# Designing a nanobody against a Hallerella DUF1653 protein

The target is a DUF1653 domain-containing protein from Hallerella.

Target sequence: MENNRSVQLHRIYRHFKGKYYATLALIVNAENDEPMELYKALYGEGKLYVRTVNNFLTEVDKIKYPTAKQFYRFEVVEDFEK

Starting nanobody, numbered sequentially: QVQLVESGGGLVQPGGSLRLSCAASGIDFSRAFAGWYRQAPGKQRELVARSISASSTTYADSVKGRFTISRDNDKSTVYLQMNSLKPEDTAVYYCNIISLDRVTGIITNSWGQGTQVTVSS

This is the structural model for those sequences.
Amino acid sequence: MENNRSVQLHRIYRHFKGKYYATLALIVNAENDEPMELYKALYGEGKLYVRTVNNFLTEVDKIKYPTAKQFYRFEVVEDFEK
Amino acid sequence: QVQLVESGGGLVQPGGSLRLSCAASGIDFSRAFAGWYRQAPGKQRELVARSISASSTTYADSVKGRFTISRDNDKSTVYLQMNSLKPEDTAVYYCNIISLDRVTGIITNSWGQGTQVTVSS
Repeated sequence: MENNRSVQLHRIYRHFKGKYYATLALIVNAENDEPMELYKALYGEGKLYVRTVNNFLTEVDKIKYPTAKQFYRFEVVEDFEK
Repeated sequence: QVQLVESGGGLVQPGGSLRLSCAASGIDFSRAFAGWYRQAPGKQRELVARSISASSTTYADSVKGRFTISRDNDKSTVYLQMNSLKPEDTAVYYCNIISLDRVTGIITNSWGQGTQVTVSS
């Protein structure tokens, strides 16, 4: 049983492989009615990506990535600006 | 805090019926994505049914025509009516509620603790 977690929209998240993304919206996959998190790469050409809300909130597979420093695949970046 | 209370599971003979309930508190249920998933021993958790509105529902192929998801927004409750039950429907059934708080921009993803459904063979 996964712990209840949340996605904060309009925040910067760090993917455990070191890239940064901005969360934009909760959207719906029209083919199966699944709620998806829409997010944007903050590198390259700024591609838009989707993952299911459930998948976005999962932990890093420590067997596959034993040296990963992050516990969750996406972690919100705290804002240091005032 | 979002809390989910599942009920309605149990032991039933093949061909029988059960009605699962999942009562949610702490969220705006009227716009929530509500779903039922199930997990049998040794298997991956799978979608059973999802409702994004009173008129927009999705079912796994294995349950179409036998199961009906419904919701009562006044009671903040989602239901799964399970008819013509088969031994392969035996699993722990989980409620999943996903909702967006439009003021805070927070998407909450909540899971119930699960309720056992056993269809005797």

All structures and binding outcomes here are computational predictions rather than measurements.

## I52S

Problem: What happens when the binder's CDR2 takes the substitution I52S?

Solution: The variant ranks higher and becomes the working design. Both side chains rest against target D33, but a small, polar serine probably suits that charged neighbour better than a greasy isoleucine.

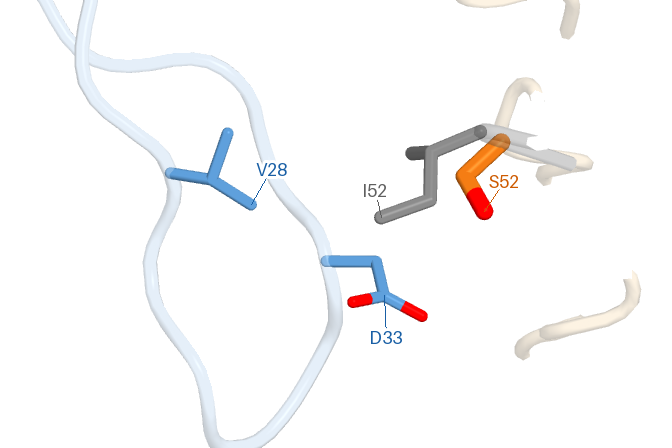
I52S beside target V28 and D33, with the old side chain gray, the new one orange and target residues blue. Only one of the repeated predictions is pictured each time, with dashes for its possible hydrogen bonds; only those that persist from model to model count as bonds in the text.

## N109Q

Problem: How does N109Q, a longer amide in CDR3, fare?

Solution: It ranks higher and joins I52S in the working design. Glutamine keeps the backbone hydrogen bond to target R5 and packing on L57, leaves V53, and packs against N54 instead of hydrogen bonding to it. Binder V2 and S110 gain hydrogen bonds to target N4, and binder W111 to target N3, so the benefit may be indirect.

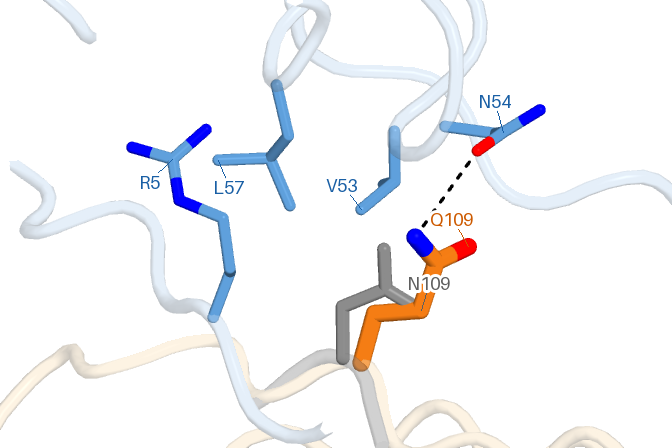
N109Q with target R5, V53, N54 and L57.

## S52P

Problem: What does proline do in CDR2, as S52P?

Solution: The design ranks lower, so serine stays. Contact with target D33 persists and does not explain the loss; proline may constrain the loop unfavorably.

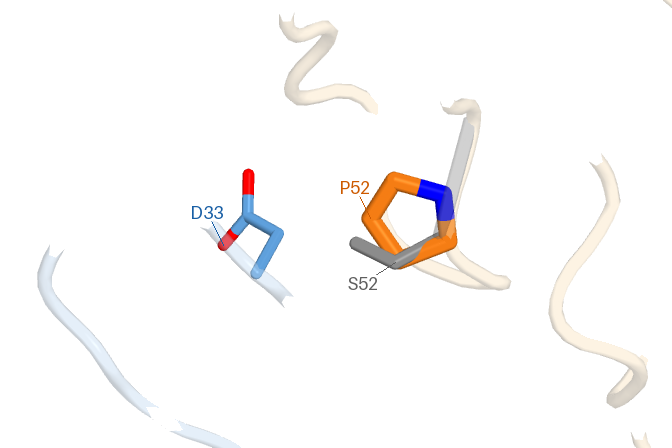
S52P beside target D33.

## T58E

Problem: What follows when T58E adds a negative charge to CDR2?

Solution: This variant ranks far lower and is dropped. Threonine hydrogen bonds to the backbone of target N32, whereas glutamate finds no steady partner and the binder shifts position. Repulsion from target D33 and E34 is a plausible cause.

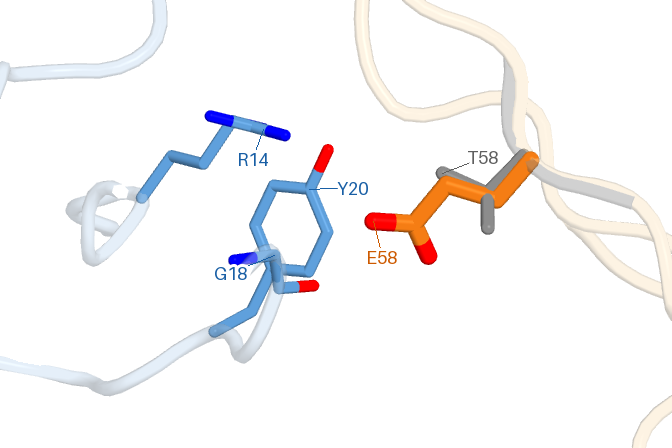
T58E, with the old binder laid onto the new pose, and target R14, G18 and Y20.

## G105F

Problem: Does adding an aromatic ring to CDR3 through G105F matter?

Solution: The ranking is about unchanged, and glycine stays. Phenylalanine preserves the backbone hydrogen bond with target L9 and adds packing against L9 and H10. Extra contact alone need not improve a design.

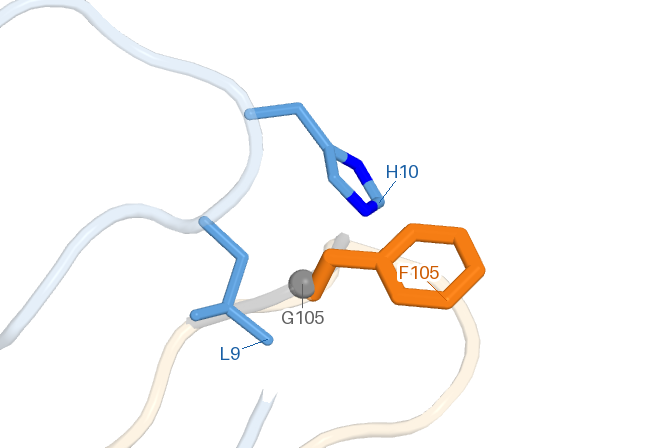
G105F with target L9 and H10.

## F33W

Problem: How does CDR1 respond to the larger ring of F33W?

Solution: The variant ranks about level, so the working design keeps phenylalanine. Tryptophan still covers target V28 and P35, reaches L26 and hydrogen bonds to the D33 backbone. Binder R50 loses its hydrogen bond to target N32, perhaps offsetting those gains.

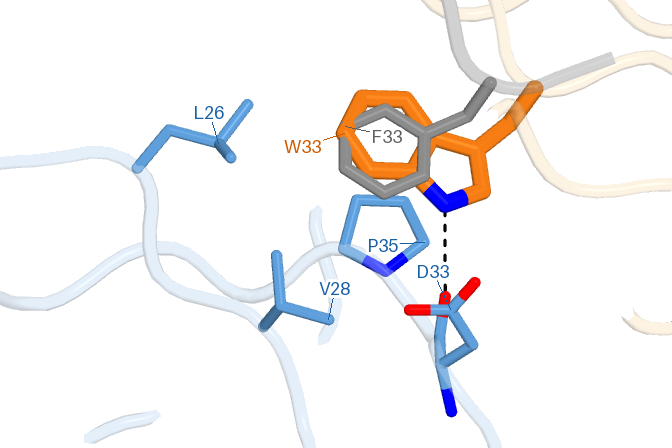
F33W among target L26, V28, D33 and P35.

## F33L

Problem: What about F33L, hydrophobic but without a ring?

Solution: Leucine ranks far lower and is set aside. It still meets target V28 and P35, but binder L100 loses contact with target L26, and binder I107 with target V53. The aromatic ring may help seat CDR3 on this hydrophobic surface.

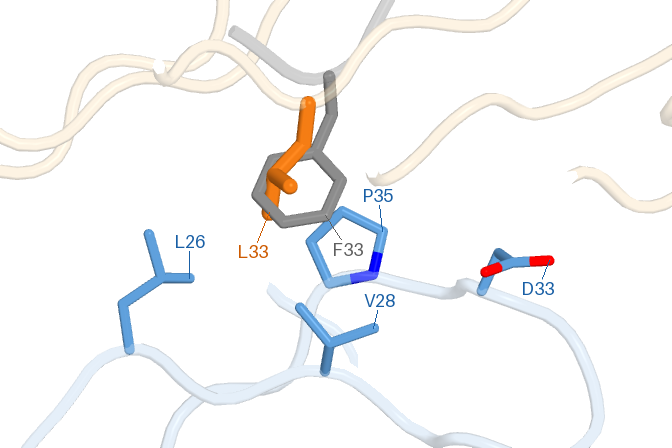
F33L among target L26, V28, D33 and P35.

## S110R

Problem: Where does S110R, a long, positive side chain in CDR3, place the design?

Solution: It ranks lower, and serine remains. A hydrogen bond to target N4 gives way to simple packing, while binder V2 and W111 lose their backbone hydrogen bonds to target N4 and N3, respectively. Arginine's bulk may unsettle the target's N-terminal segment.

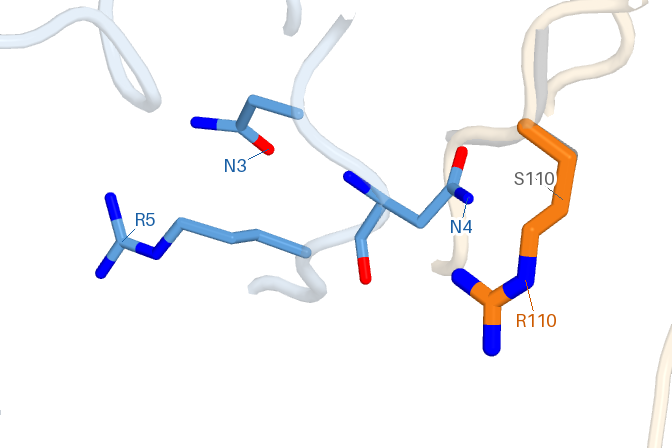
S110R with target N3, N4 and R5.

## R50T

Problem: What is the effect of removing a CDR2 charge with R50T?

Solution: The result ranks far lower, so arginine is retained. It forms a salt bridge with target E34 and a hydrogen bond to the N32 backbone, whereas threonine only grazes N32 and D33. Binder Q109 also loses its packing against target N54. Both reach and charge probably matter beside this acidic patch.

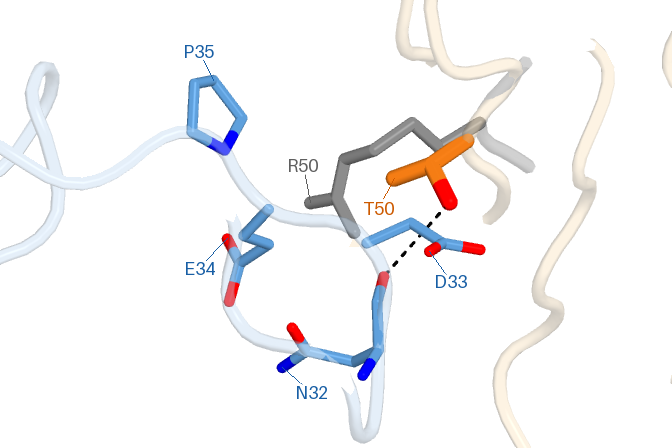
R50T with target N32, D33, E34 and P35.

## S56H

Problem: How does S56H in CDR2 compare with the working design?

Solution: The two rank about the same, and serine stays. Histidine trades a hydrogen bond to target D33 for packing against it, suggesting that this bond is replaceable.

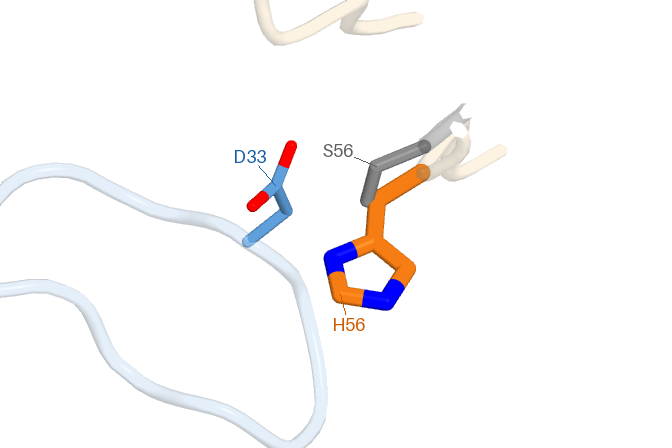
S56H beside target D33.

## S52H

Problem: What does histidine do elsewhere in CDR2, as S52H?

Solution: Here it ranks far lower and is discarded. It keeps serine's contact with target D33 and adds V28. The contacts do not explain the drop, though the ring may be too bulky for this spot.

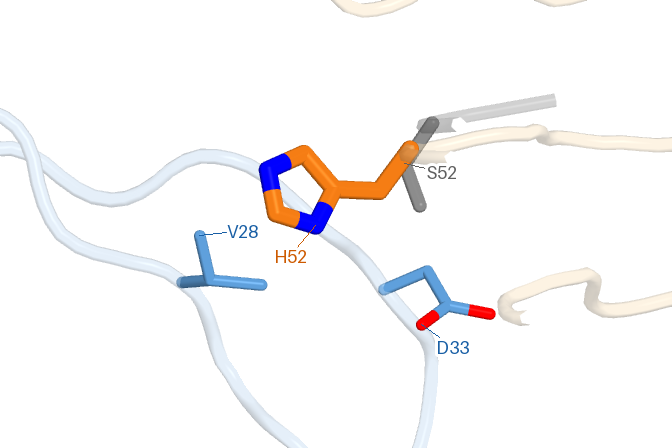
S52H with target V28 and D33.

## F33V

Problem: How does the short, branched side chain of F33V fare in CDR1?

Solution: It ranks far lower than phenylalanine, which stays. Valine touches target P35 but not V28, and binder L100 parts from target L26. New hydrogen bonds from binder S52, T57 and T58 to target D33 apparently cannot repay the lost hydrophobic packing.

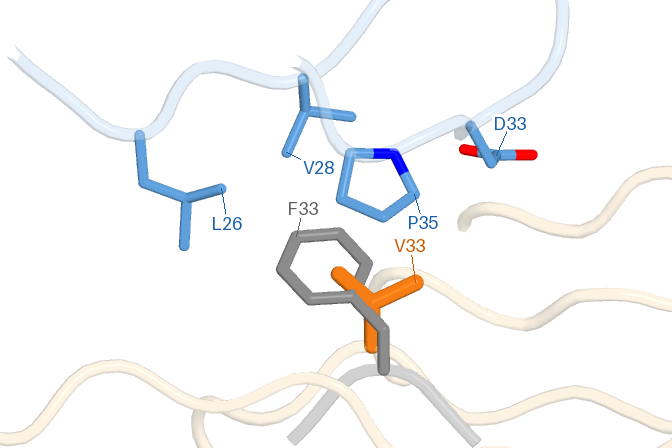
F33V among target L26, V28, D33 and P35.

## I107L

Problem: What happens when I107L moves a side-chain branch in CDR3?

Solution: The variant ranks far lower and is not kept. Isoleucine pairs its backbone with target V7 and nestles against V7, L9, L26 and V53. With leucine the binder cannot be placed reliably, so a need for isoleucine's particular shape is only an inference.

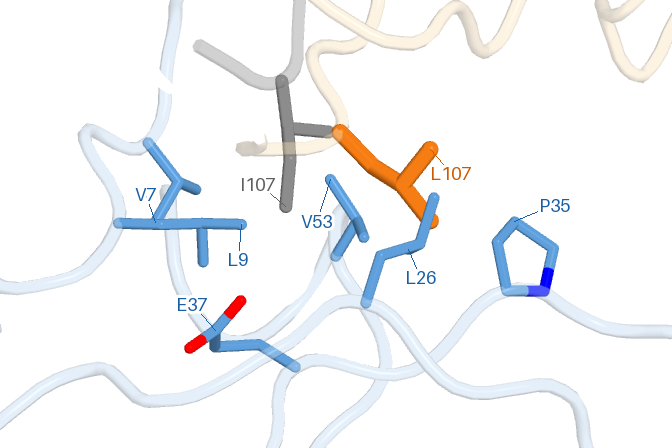
I107L laid onto the earlier design's pose, with target V7, L9, L26 and V53.

## Q109D

Problem: What does a short acid do in CDR3, as Q109D?

Solution: Aspartate ranks far lower, leaving glutamine in place. The backbone bond to target R5 and contact with L57 survive, but packing on N54 goes. Shorter reach or the cost of partly burying a charge could be responsible.

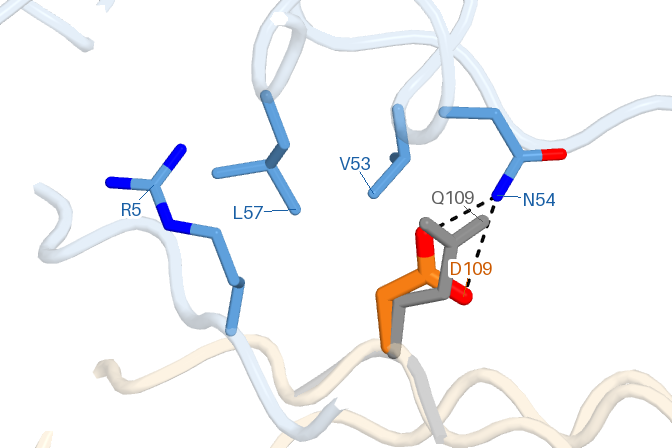
Q109D with target R5, V53, N54 and L57.

## F33K

Problem: How does a positive charge in CDR1, F33K, affect the design?

Solution: It ranks far lower and is rejected. No dependable binding arrangement emerges, but a charged lysine is probably a poor replacement for a ring lying on nonpolar target V28 and P35.

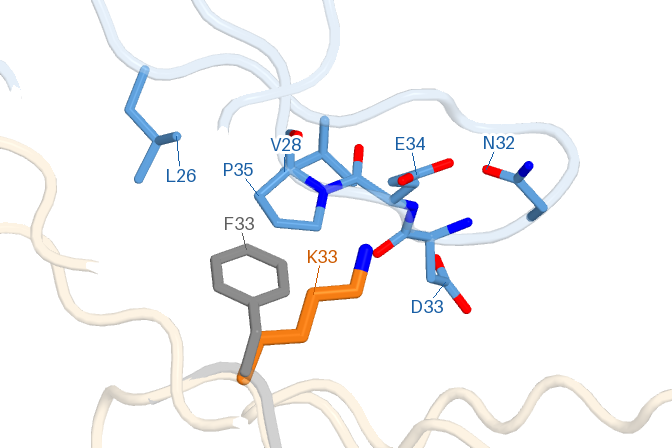
F33K laid onto the earlier design's pose, with target L26, V28, D33 and P35.

## Q109E

Problem: What if Q109E adds charge to CDR3 while preserving side-chain length?

Solution: The design ranks far lower, and glutamine remains. Glutamate keeps the backbone bond to target R5 and both touches and hydrogen bonds to N54, but loses L57. Binder T57 gains a backbone hydrogen bond to target D33. Since both acids fare badly, charge is a likelier cause than length.

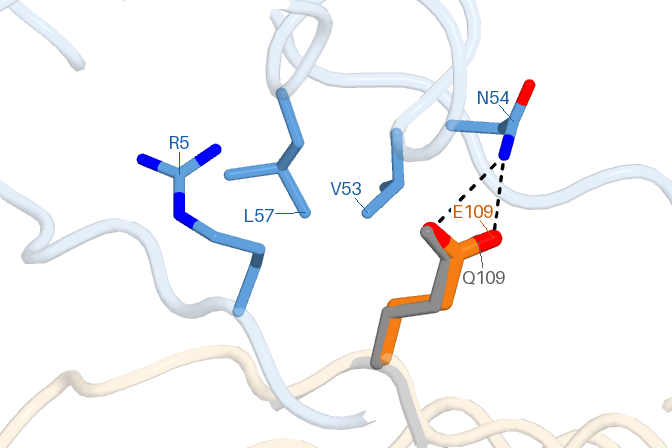
Q109E with target R5, V53, N54 and L57.

## I107G

Problem: What comes of removing a CDR3 side chain with I107G?

Solution: Glycine ranks far lower, so isoleucine stays. The modelled complex is too uncertain to assign contacts. Glycine has no side chain to offer target V7, L9, L26 and V53, and its flexibility may weaken the backbone pairing.

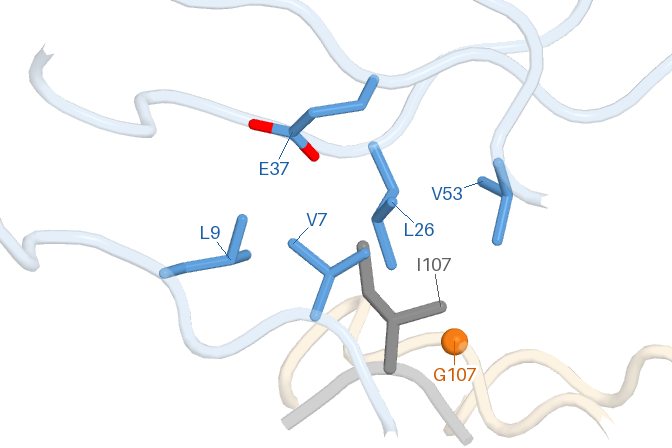
I107G with target V7, L9, L26 and V53.

## I98W

Problem: How does added bulk in CDR3, through I98W, turn out?

Solution: This substitution ranks far lower and is left behind. Isoleucine sits against target P35 and V53, while the tryptophan variant has no trustworthy placement. The larger side chain may simply not fit.

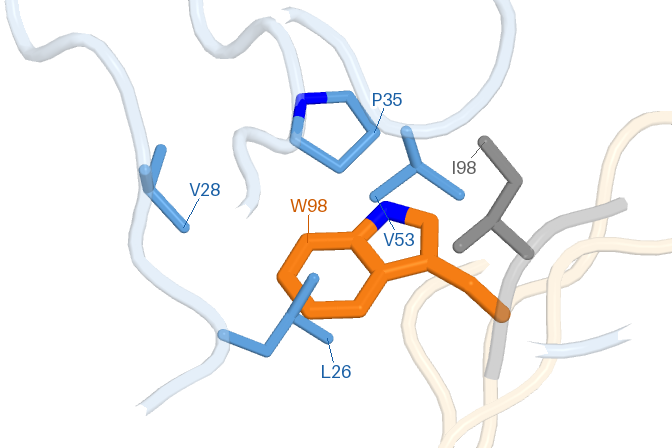
I98W with target L26, V28, P35 and V53.

## S52I

Problem: With N109Q present, what does restoring the original CDR2 through S52I do?

Solution: The reversal ranks lower, and serine is kept. Either residue touches target D33, again suggesting that a small polar group suits this neighbour better.

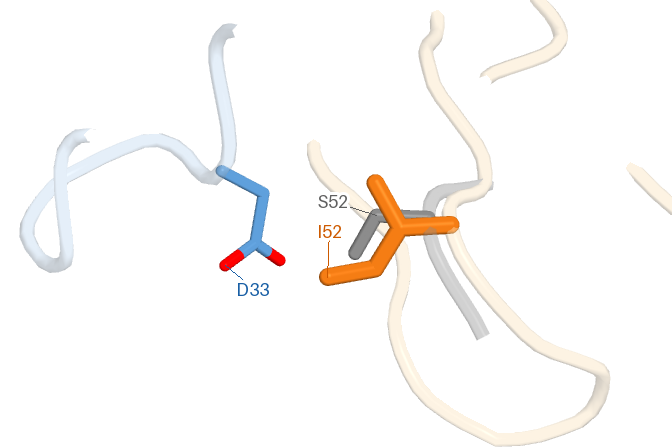
S52I beside target D33.

## The design with I52S and N109Q

The best design overall carries I52S and N109Q. It ranks higher than the start, and its interface is predicted with moderate confidence.

Final sequence: QVQLVESGGGLVQPGGSLRLSCAASGIDFSRAFAGWYRQAPGKQRELVARSSSASSTTYADSVKGRFTISRDNDKSTVYLQMNSLKPEDTAVYYCNIISLDRVTGIITQSWGQGTQVTVSS

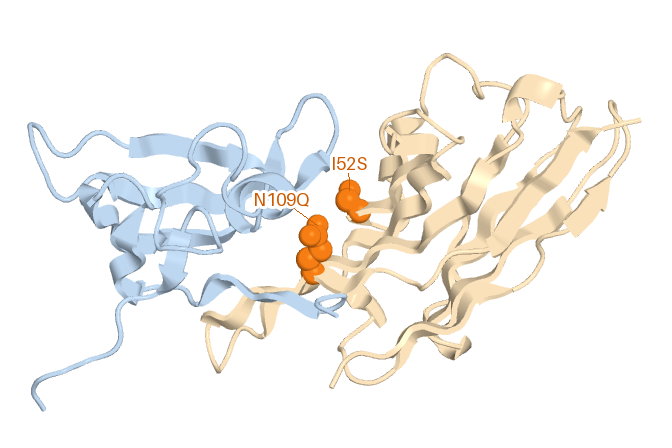
The final complex, with the target pale blue, the binder pale orange and the I52S and N109Q side chains as orange spheres.

## What this target wants from a binder

The predictions favor a CDR3 whose backbone pairs with the target's N-terminal strand, with binder G105, I107 and Q109 bonding to target L9, V7 and R5. Binder position 109 does best with neutral glutamine, and 110 with a small hydrogen-bonding serine.

On the hydrophobic surface around target L26, V28, P35 and V53, they favor an aromatic ring at binder position 33 and isoleucines at 98 and 107. Facing target N32, D33 and E34, they favor binder R50 for its salt bridge, T58 for its hydrogen bond and a small serine at 52. Binder positions 56 and 105 tolerate the substitutions tried, without gain.

For predicted binding, avoid acids at binder positions 58 and 109, extra bulk at 52, 98 and 110, proline at 52, and loss of the ring at 33 or the arginine at 50. At 107, avoid even the seemingly conservative change to leucine.